Student: The target is a CopG family ribbon-helix-helix protein from Thiocapsa, and the binder is an antibody Fv.

Target sequence: MARLPKTEGIDPTAAMTTLSVRMPTAHKDELAELAKEKRMETGALVQTADLIREAISEYLKAHRKA

Starting design: VH: QVQLVQSGAEVKKPGSSVKVSCKASGGTFSNYIYSWVRQAPGQGLEWMGGIRPIRGTTNYAQKFQGRVTITADESTSTAYMELSSLRSEDTAVYYCARHKFLGFALEFWGQGTLVTVSS VL: DIVMTQSPDSLAVSLGERATINCKSSQSLYDSETGKNYLAWYQQKPGQPPKLLIYWASTRASGVPDRFSGSGSGTDFTLTISSLQAEDVAVYYCQQTNTLPFTFGQGTKVEIK

Modelled complex:
């Protein structure tokens, strides 16, 4: 079973931290379902946290000053 | 409101192919998974395969692997199922259906397309 | 492939009485990451496409009357119609959506006794 590629734009040596965020249950369920869909499609090890990190990276990339 | 409209009934000879269309309206086409399910006369439901148009990914039941091709055209919001090397056992009503995102259940169904395979 | 087996194959129930349909899967339908059981129930009347009743084993789809309820987990699931109405005469199918290919049970025909 293949792993998902690392989230683009994240330094693999960066220090890690935890941020607790409340969200609508619907969003959590949707992210978890999307992760499961990707596991079924590709066989890759995809979890909800991988999708959250990808979304954050994409948002920052889109809003980062040049 | 979501609506799936399929192409009309077909009569085919053994050995030929059929391509059934499924036009989606009332939602964003590319964000959903679409499946094809068939039902032979007096029989139960049989899942054939599906597609997620935004990623172009397809999955097929092994029974149909090599004979079925499922495609999607985002510009017309239409999914297609083509079944080749038809046999009399392929006589069935063919449904397209859109998966509910949560639970992957089939929430919206087309009206069905009867495909009759006879000599 | 996950085999889905329904029981009984057919069932006759008096109006207003309870109808119970069982569905058993050859493998667990529970996904530990999502915490859900991937089992759906459908109703099909003659000449019509199936209609979704239940997903995630116990969640009613939009517009489905309260008299329909789903229960169970793992490999054993139940659809209950608490007070059978005339319009509930149909064939009922379970389907697993945990693992591709998404397989259906053979169906259970419900009739008025």
């Amino acid at each position: 079973m293949a792993r998902l590629p690392k989230t683009e734009g994240i330094d693999p040596t960066a220090a890690m931290t935890t941020l607790s965020v409340r969200m609508p249950t619907a969003h959590k369920d949707e992210l978890a379902e999307l992760a499961k869909e990707k596991r079924m499609e590709t066989g890759a090890l995809v979890q909800t946290a991988d999708l959250i990190r990808e979304a954050i990276s994409e948002y920052l990339k889109a809003h980062r000053k040049a | 409101q979501v609506q799936l409209v399929q192409s009309g009934a077909e009569v085919k000879k053994p050995g030929s192919s059929v391509k059934v269309s499924c036009k989606a309206s009332g939602g964003t086409f590319s964000n959903y998974i679409y499946s094809w399910v068939r039902q032979a006369p007096g029989q139960g439901l049989e899942w054939m395969g599906g597609i997620r148009p935004i990623r172009g990914t397809t999955n097929y039941a092994q029974k149909f692997q090599g004979r079925v091709t499922i495609t999607a055209d985002e510009s017309t919001s239409t999914a297609y199922m083509e079944l080749s090397s038809l046999r009399s056992e392929d006589t069935a009503v063919y449904y397209c259906a859109r998966h509910k995102f949560l639970g992957f259940a089939l929430e919206f169904w087309g009206q069905g397309t009867l495909v009759t395979v006879s000599s | 492939d996950i085999v889905m087996t329904q029981s009984p194959d057919s069932l006759a129930v008096s109006l207003g009485e309870r109808a119970t349909i069982n569905c058993k899967s050859s493998q667990s339908l529970y996904d530990s990451e999502t915490g859900k059981n991937y089992l759906a129930w459908y109703q099909q009347k003659p000449g019509q496409p199936p209609k979704l009743l239940i997903y995630w084993a116990s969640t009613r789809a939009s517009g489905v009357p309260d008299r329909f309820s789903g229960s169970g987990s793992g490999t054993d699931f139940t659809l209950t119609i608490s007070s059978l109405q005339a319009e509930d005469v149909a064939v009922y199918y379970c389907q697993q959506t945990n693992t591709l290919p998404f397989t259906f049970g053979q169906g259970t025909k419900v009739e008025i006794k």

How does the antibody sit?

Tutor: It lies along a target helix. Numbering sequentially along each chain, heavy Arg52 and Arg55 form salt bridges with target Glu37 and Glu41, while heavy Phe101, Leu102 and Phe104 in CDR-H3 cover the stretch from target Asp29 to Met40. Light Asp31 pairs with target Lys36 and Arg39, and light Tyr38 and Asn98 also meet that lysine. These structures are models, so every effect on binding is a prediction rather than a measurement.

Student: With that as the baseline, what do heavy Phe104Gln, light Asp31Gln and light Leu100Tyr do?

Tutor: The predicted effect is negative. In the baseline, heavy Phe104 rests against target Glu33, Lys36, Glu37 and Met40, and light Leu100 also touches that methionine. Losing the ring and light Asp31's charge could both matter, but the variant cannot be placed reliably, so its contacts are unknown.

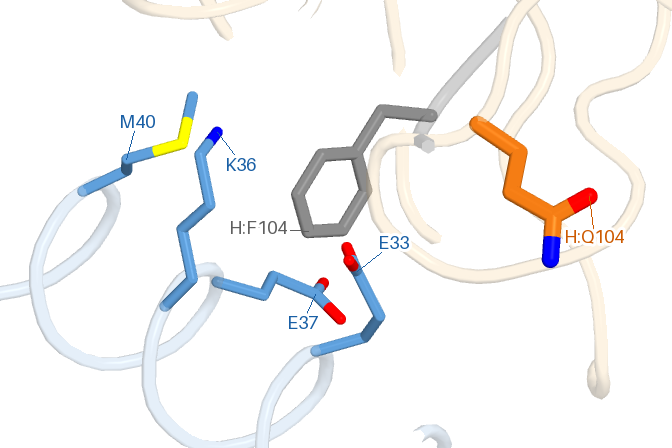
Heavy Phe104Gln, with the old side chain gray, the new one orange, and target Glu33, Lys36, Glu37 and Met40 blue. Only one of the repeated predictions is pictured each time, with dashes for its possible hydrogen bonds; the text goes by what most predictions agree on, which may be fewer bonds.

Student: What about heavy Phe104Tyr with light Tyr38Glu?

Tutor: That design is predicted to bind much more weakly. Light Tyr38 hydrogen-bonds to target Glu33, which a glutamate might repel. With no dependable model of the new complex, that remains a guess.

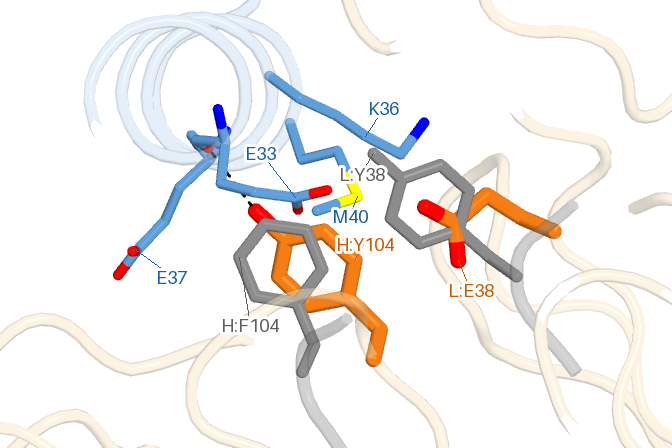
Heavy Phe104Tyr and light Tyr38Glu beside target Glu33, Lys36, Glu37 and Met40.

Student: And heavy Phe104Tyr with light Asp31Ser?

Tutor: This is computed to be strongly unfavorable, and its placement is again uncertain. Serine cannot form the aspartate's salt bridges, and the added hydroxyl may fit poorly against the helix. Neither substitution is tested alone.

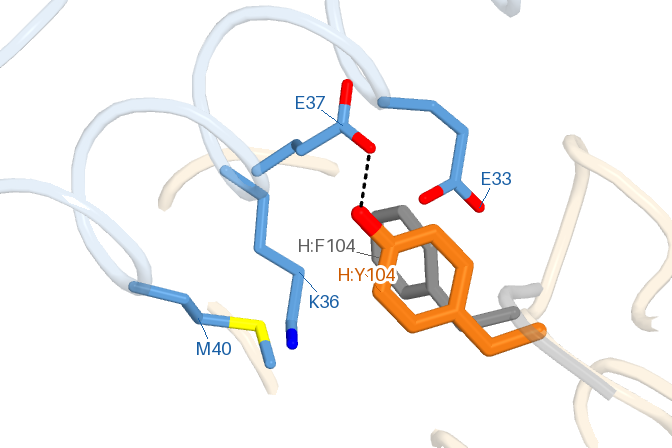
Heavy Phe104Tyr with target Glu33, Lys36, Glu37 and Met40.

Student: How do light Tyr38Arg, Trp56Phe and Asn98Lys fare?

Tutor: Their predicted effect is large and negative. Light Trp56 originally lies against target Asp29 and Glu33, while the other two positions contact target Lys36. Positive charges beside that lysine may repel it, though no trustworthy structure shows this.

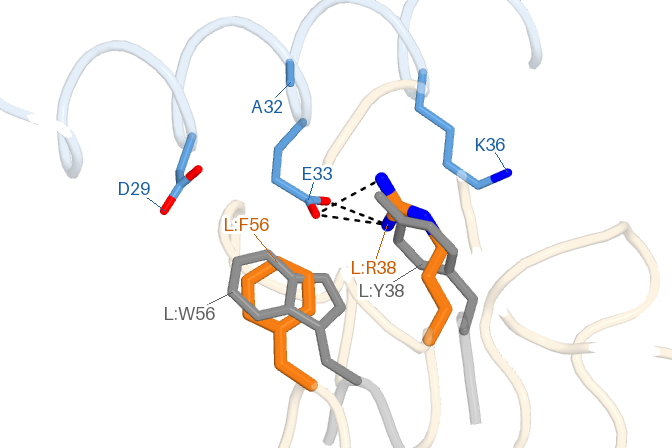
Light Tyr38Arg and Trp56Phe near target Asp29, Ala32, Glu33 and Lys36.

Student: What follows from light Glu33Asn and Leu100Trp?

Tutor: Predicted binding is essentially unchanged, so the baseline stays. The asparagine leans on target Arg39 as the glutamate does. The tryptophan only grazes target Met40, so the extra bulk appears to add no useful packing.

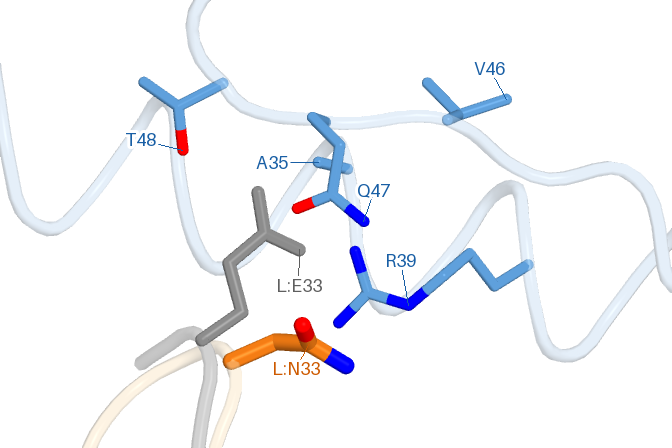
Light Glu33Asn with target Ala35, Arg39, Val46, Gln47 and Thr48.

Student: And light Thr34His with Trp56Tyr?

Tutor: The pair is computed to be about neutral and is not kept. Where threonine touches target Ala32 and Lys36, histidine touches Asp29, Ala32 and Glu33, hydrogen-bonding to Asp29. The tyrosine hydrogen-bonds to target Glu33 but leaves Asp29, and heavy Leu102 loses its packing on target Glu33. Gains and losses may cancel.

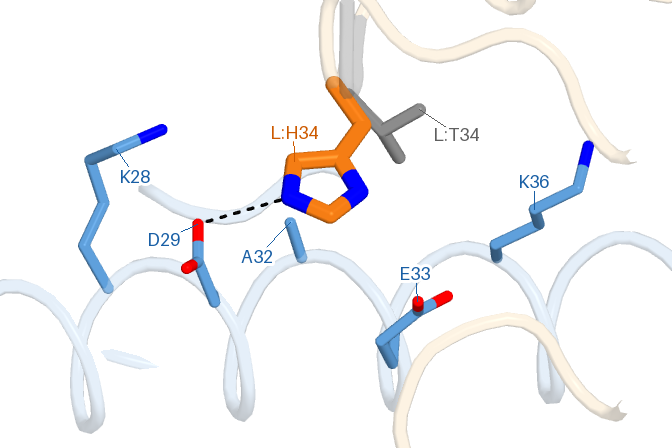
Light Thr34His among target Lys28, Asp29, Ala32, Glu33 and Lys36.

Student: What happens with light Tyr38Gln and Asn98His?

Tutor: The variant is predicted to bind far more weakly. It gives up the ring against target Lys36 and the asparagine side chain that hydrogen-bonds to it. That may be the cost, but the new arrangement is too uncertain to read.

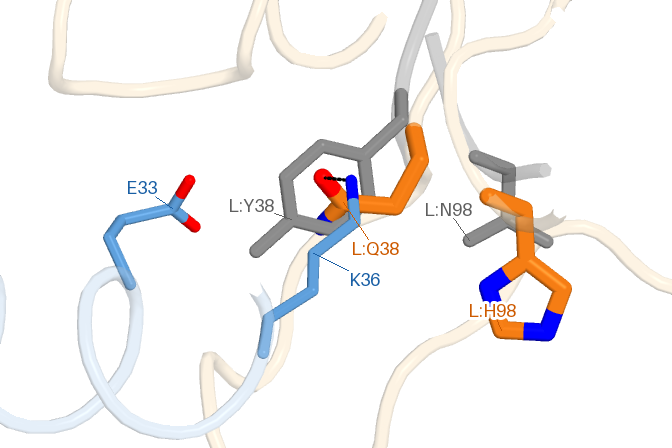
Light Tyr38Gln and Asn98His beside target Glu33 and Lys36.

Student: How about light Thr34Asp with Tyr38Phe?

Tutor: This step is computed to be favorable and becomes the baseline. Light Asp34 trades threonine's packing for a salt bridge to target Arg39. Light Phe38 stays against target Lys36 but loses contact with target Glu33, which now pairs with heavy Arg52.

Packing shifts too: heavy Arg55 reaches target Leu34, and heavy Phe101 exchanges that leucine for target Asp29. Heavy Ile33 leaves target Glu37, and heavy Leu102 leaves target Glu30. The new charge pairs plausibly outweigh the losses, though neither substitution can take sole credit.

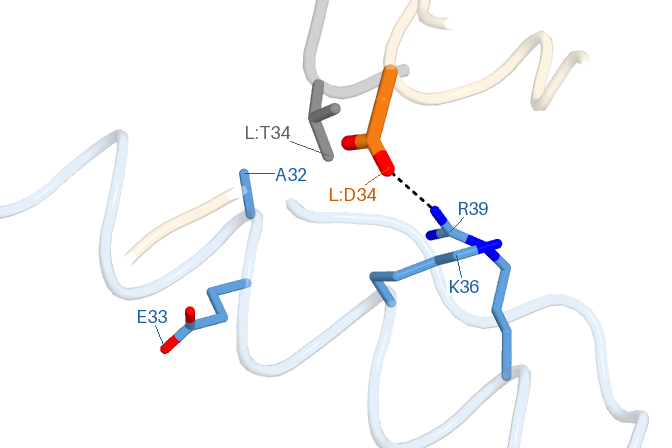
Light Thr34Asp with target Ala32, Glu33, Lys36 and Arg39.

Student: From there, what do heavy His99Asn and light Glu33Thr do?

Tutor: The predicted effect is negligible, and neither is carried forward. Heavy Asn99 hydrogen-bonds to target Glu33, whereas the histidine has no lasting contact. Light Thr33 still touches target Arg39 but lacks the glutamate's contacts with target Leu45 and Gln47. Elsewhere, hydrogen bonds appear and some packing disappears, perhaps an even trade.

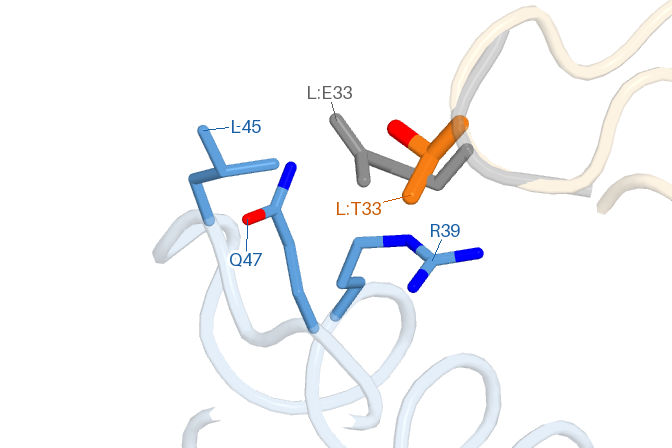
Light Glu33Thr near target Arg39, Leu45 and Gln47.

Student: And heavy His99Asn, Gly103Ser and Leu106Phe together?

Tutor: This design is predicted to bind more tightly, so all three join the baseline. None of these positions contacts the target consistently, just before or after the step, so contacts do not explain the gain. The substitutions might steady CDR-H3, since serine is less flexible than glycine and phenylalanine can fill internal space, but that is conjecture.

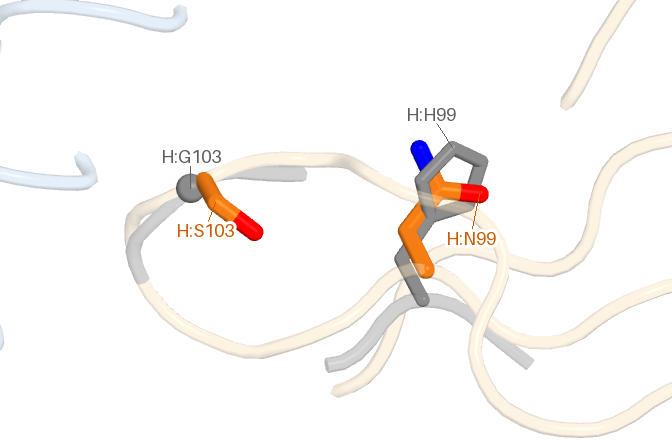
Heavy His99Asn and Gly103Ser, with no target residue near enough to draw.

Student: What comes of heavy Phe101Leu with light Asp31Gln?

Tutor: The predicted effect is strongly negative. Heavy Phe101 spans target Asp29, Glu30 and Glu33, while leucine reaches only the last. Light Gln31 still touches target Lys36 and hydrogen-bonds to Arg39, but the salt bridges are gone. Reduced coverage and lost charge could both contribute.

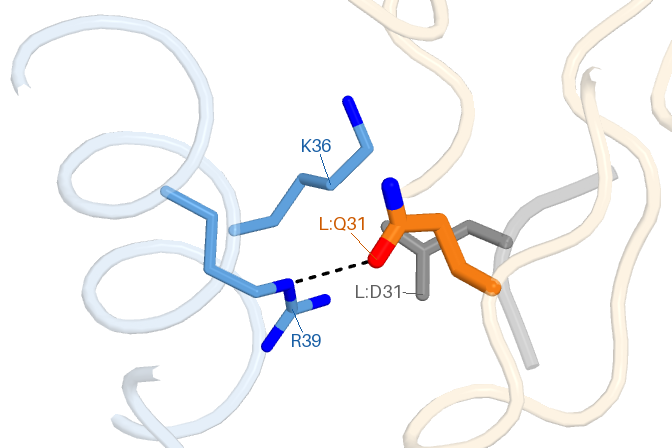
Light Asp31Gln beside target Lys36 and Arg39.

Student: What about light Phe38Trp and Asn98Arg?

Tutor: They are computed to be unfavorable. Tryptophan still lies against target Lys36, and arginine keeps the backbone hydrogen bond to it, but the side-chain bond disappears. Light Asp31 also loses its packing and salt bridge with that lysine. A new backbone bond from light Thr97 apparently does not compensate.

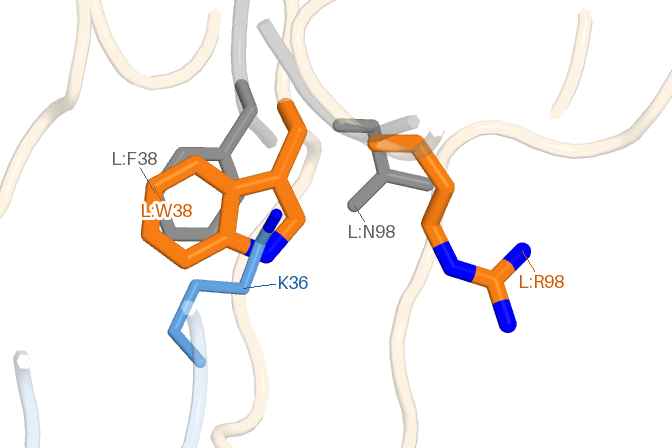
Light Asn98Arg and Phe38Trp around target Lys36.

Student: And light Asp34Pro with Phe38Leu?

Tutor: That variant is predicted to bind more weakly. Proline drops the salt bridge to target Arg39, and leucine scarcely reaches target Lys36. Light Glu33 picks up a bridge to that arginine but loses its hydrogen bond to target Gln47. The rearrangement seems a poor replacement for the acid and the ring.

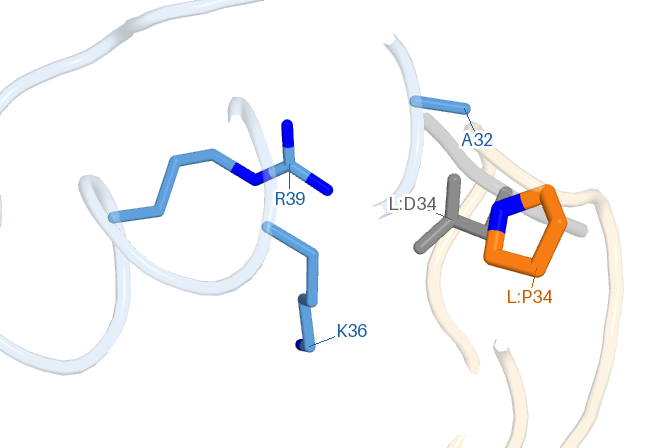
Light Asp34Pro with target Ala32, Lys36 and Arg39.

Student: How do heavy Phe101Pro, light Glu33Gly and light Leu100Pro turn out?

Tutor: They are computed to be highly unfavorable. Heavy Pro101 only brushes target Glu33, and light Gly33 retains little contact with target Arg39, Leu45 and Gln47. Light Pro100 keeps target Met40 but loses the leucine's contact with Glu41. Lost packing is a likely cause, and proline and glycine may also alter loop shape.

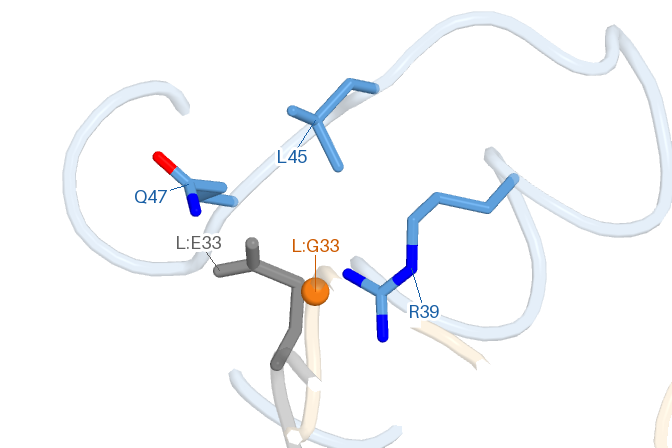
Light Glu33Gly near target Arg39, Leu45 and Gln47.

Student: What do heavy Asn31Tyr, Arg55Val and Phe101Leu give?

Tutor: Much weaker binding is predicted, so the baseline stands. The tyrosine, like the asparagine, hardly meets target Glu30. Valine removes a positive charge near target Lys38, but also the salt bridges to Glu37 and Glu41 and the packing on Leu34. Heavy Leu101 again covers less of the helix. Those losses probably outweigh any relief from repulsion.

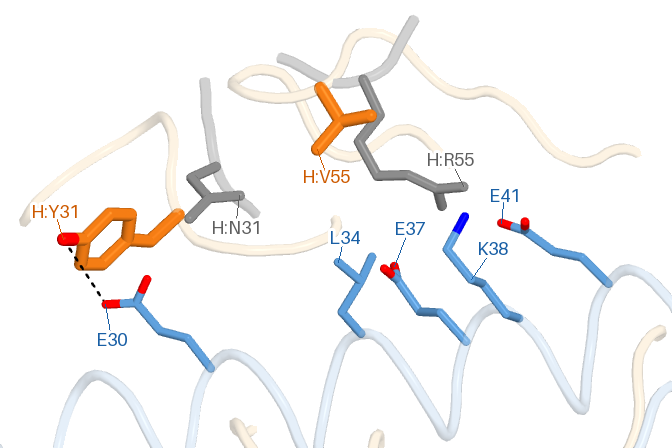
Heavy Arg55Val and Asn31Tyr with target Glu30, Leu34, Glu37, Lys38 and Glu41.

Student: Which design is best overall?

Tutor: The one carrying light Thr34Asp and Tyr38Phe with heavy His99Asn, Gly103Ser and Leu106Phe. It is predicted to bind far more tightly than the start, with moderate confidence in the modeled interface.

Final design: VH: QVQLVQSGAEVKKPGSSVKVSCKASGGTFSNYIYSWVRQAPGQGLEWMGGIRPIRGTTNYAQKFQGRVTITADESTSTAYMELSSLRSEDTAVYYCARNKFLSFAFEFWGQGTLVTVSS VL: DIVMTQSPDSLAVSLGERATINCKSSQSLYDSEDGKNFLAWYQQKPGQPPKLLIYWASTRASGVPDRFSGSGSGTDFTLTISSLQAEDVAVYYCQQTNTLPFTFGQGTKVEIK

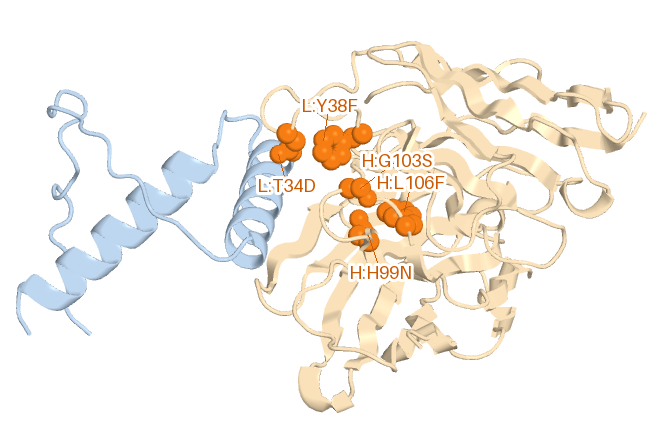
The final complex, with the target pale blue, the binder pale orange and side chains that differ from the start as orange spheres.

Student: So what does this target want from a binder?

Tutor: The predictions favor complementary charges along its helix: arginines at heavy 52 and 55 for target Glu33, Glu37 and Glu41, and aspartates at light 31 and 34 for target Lys36 and Arg39. They favor phenylalanines at heavy 101 and 104 across the helix, with light Phe38 and Asn98 holding target Lys36, and light Leu100 and Phe102 against target Met40. Heavy Asn99, Ser103 and Phe106 are favored as a group, perhaps as loop support.

Light 33 appears to tolerate other polar side chains. Because the substitutions come in combinations, individual blame is uncertain, but the predictions argue against neutralizing light Asp31 or heavy Arg55, shrinking the rings at heavy 101 or light 38, making heavy 104 more polar, or placing positive charge beside target Lys36.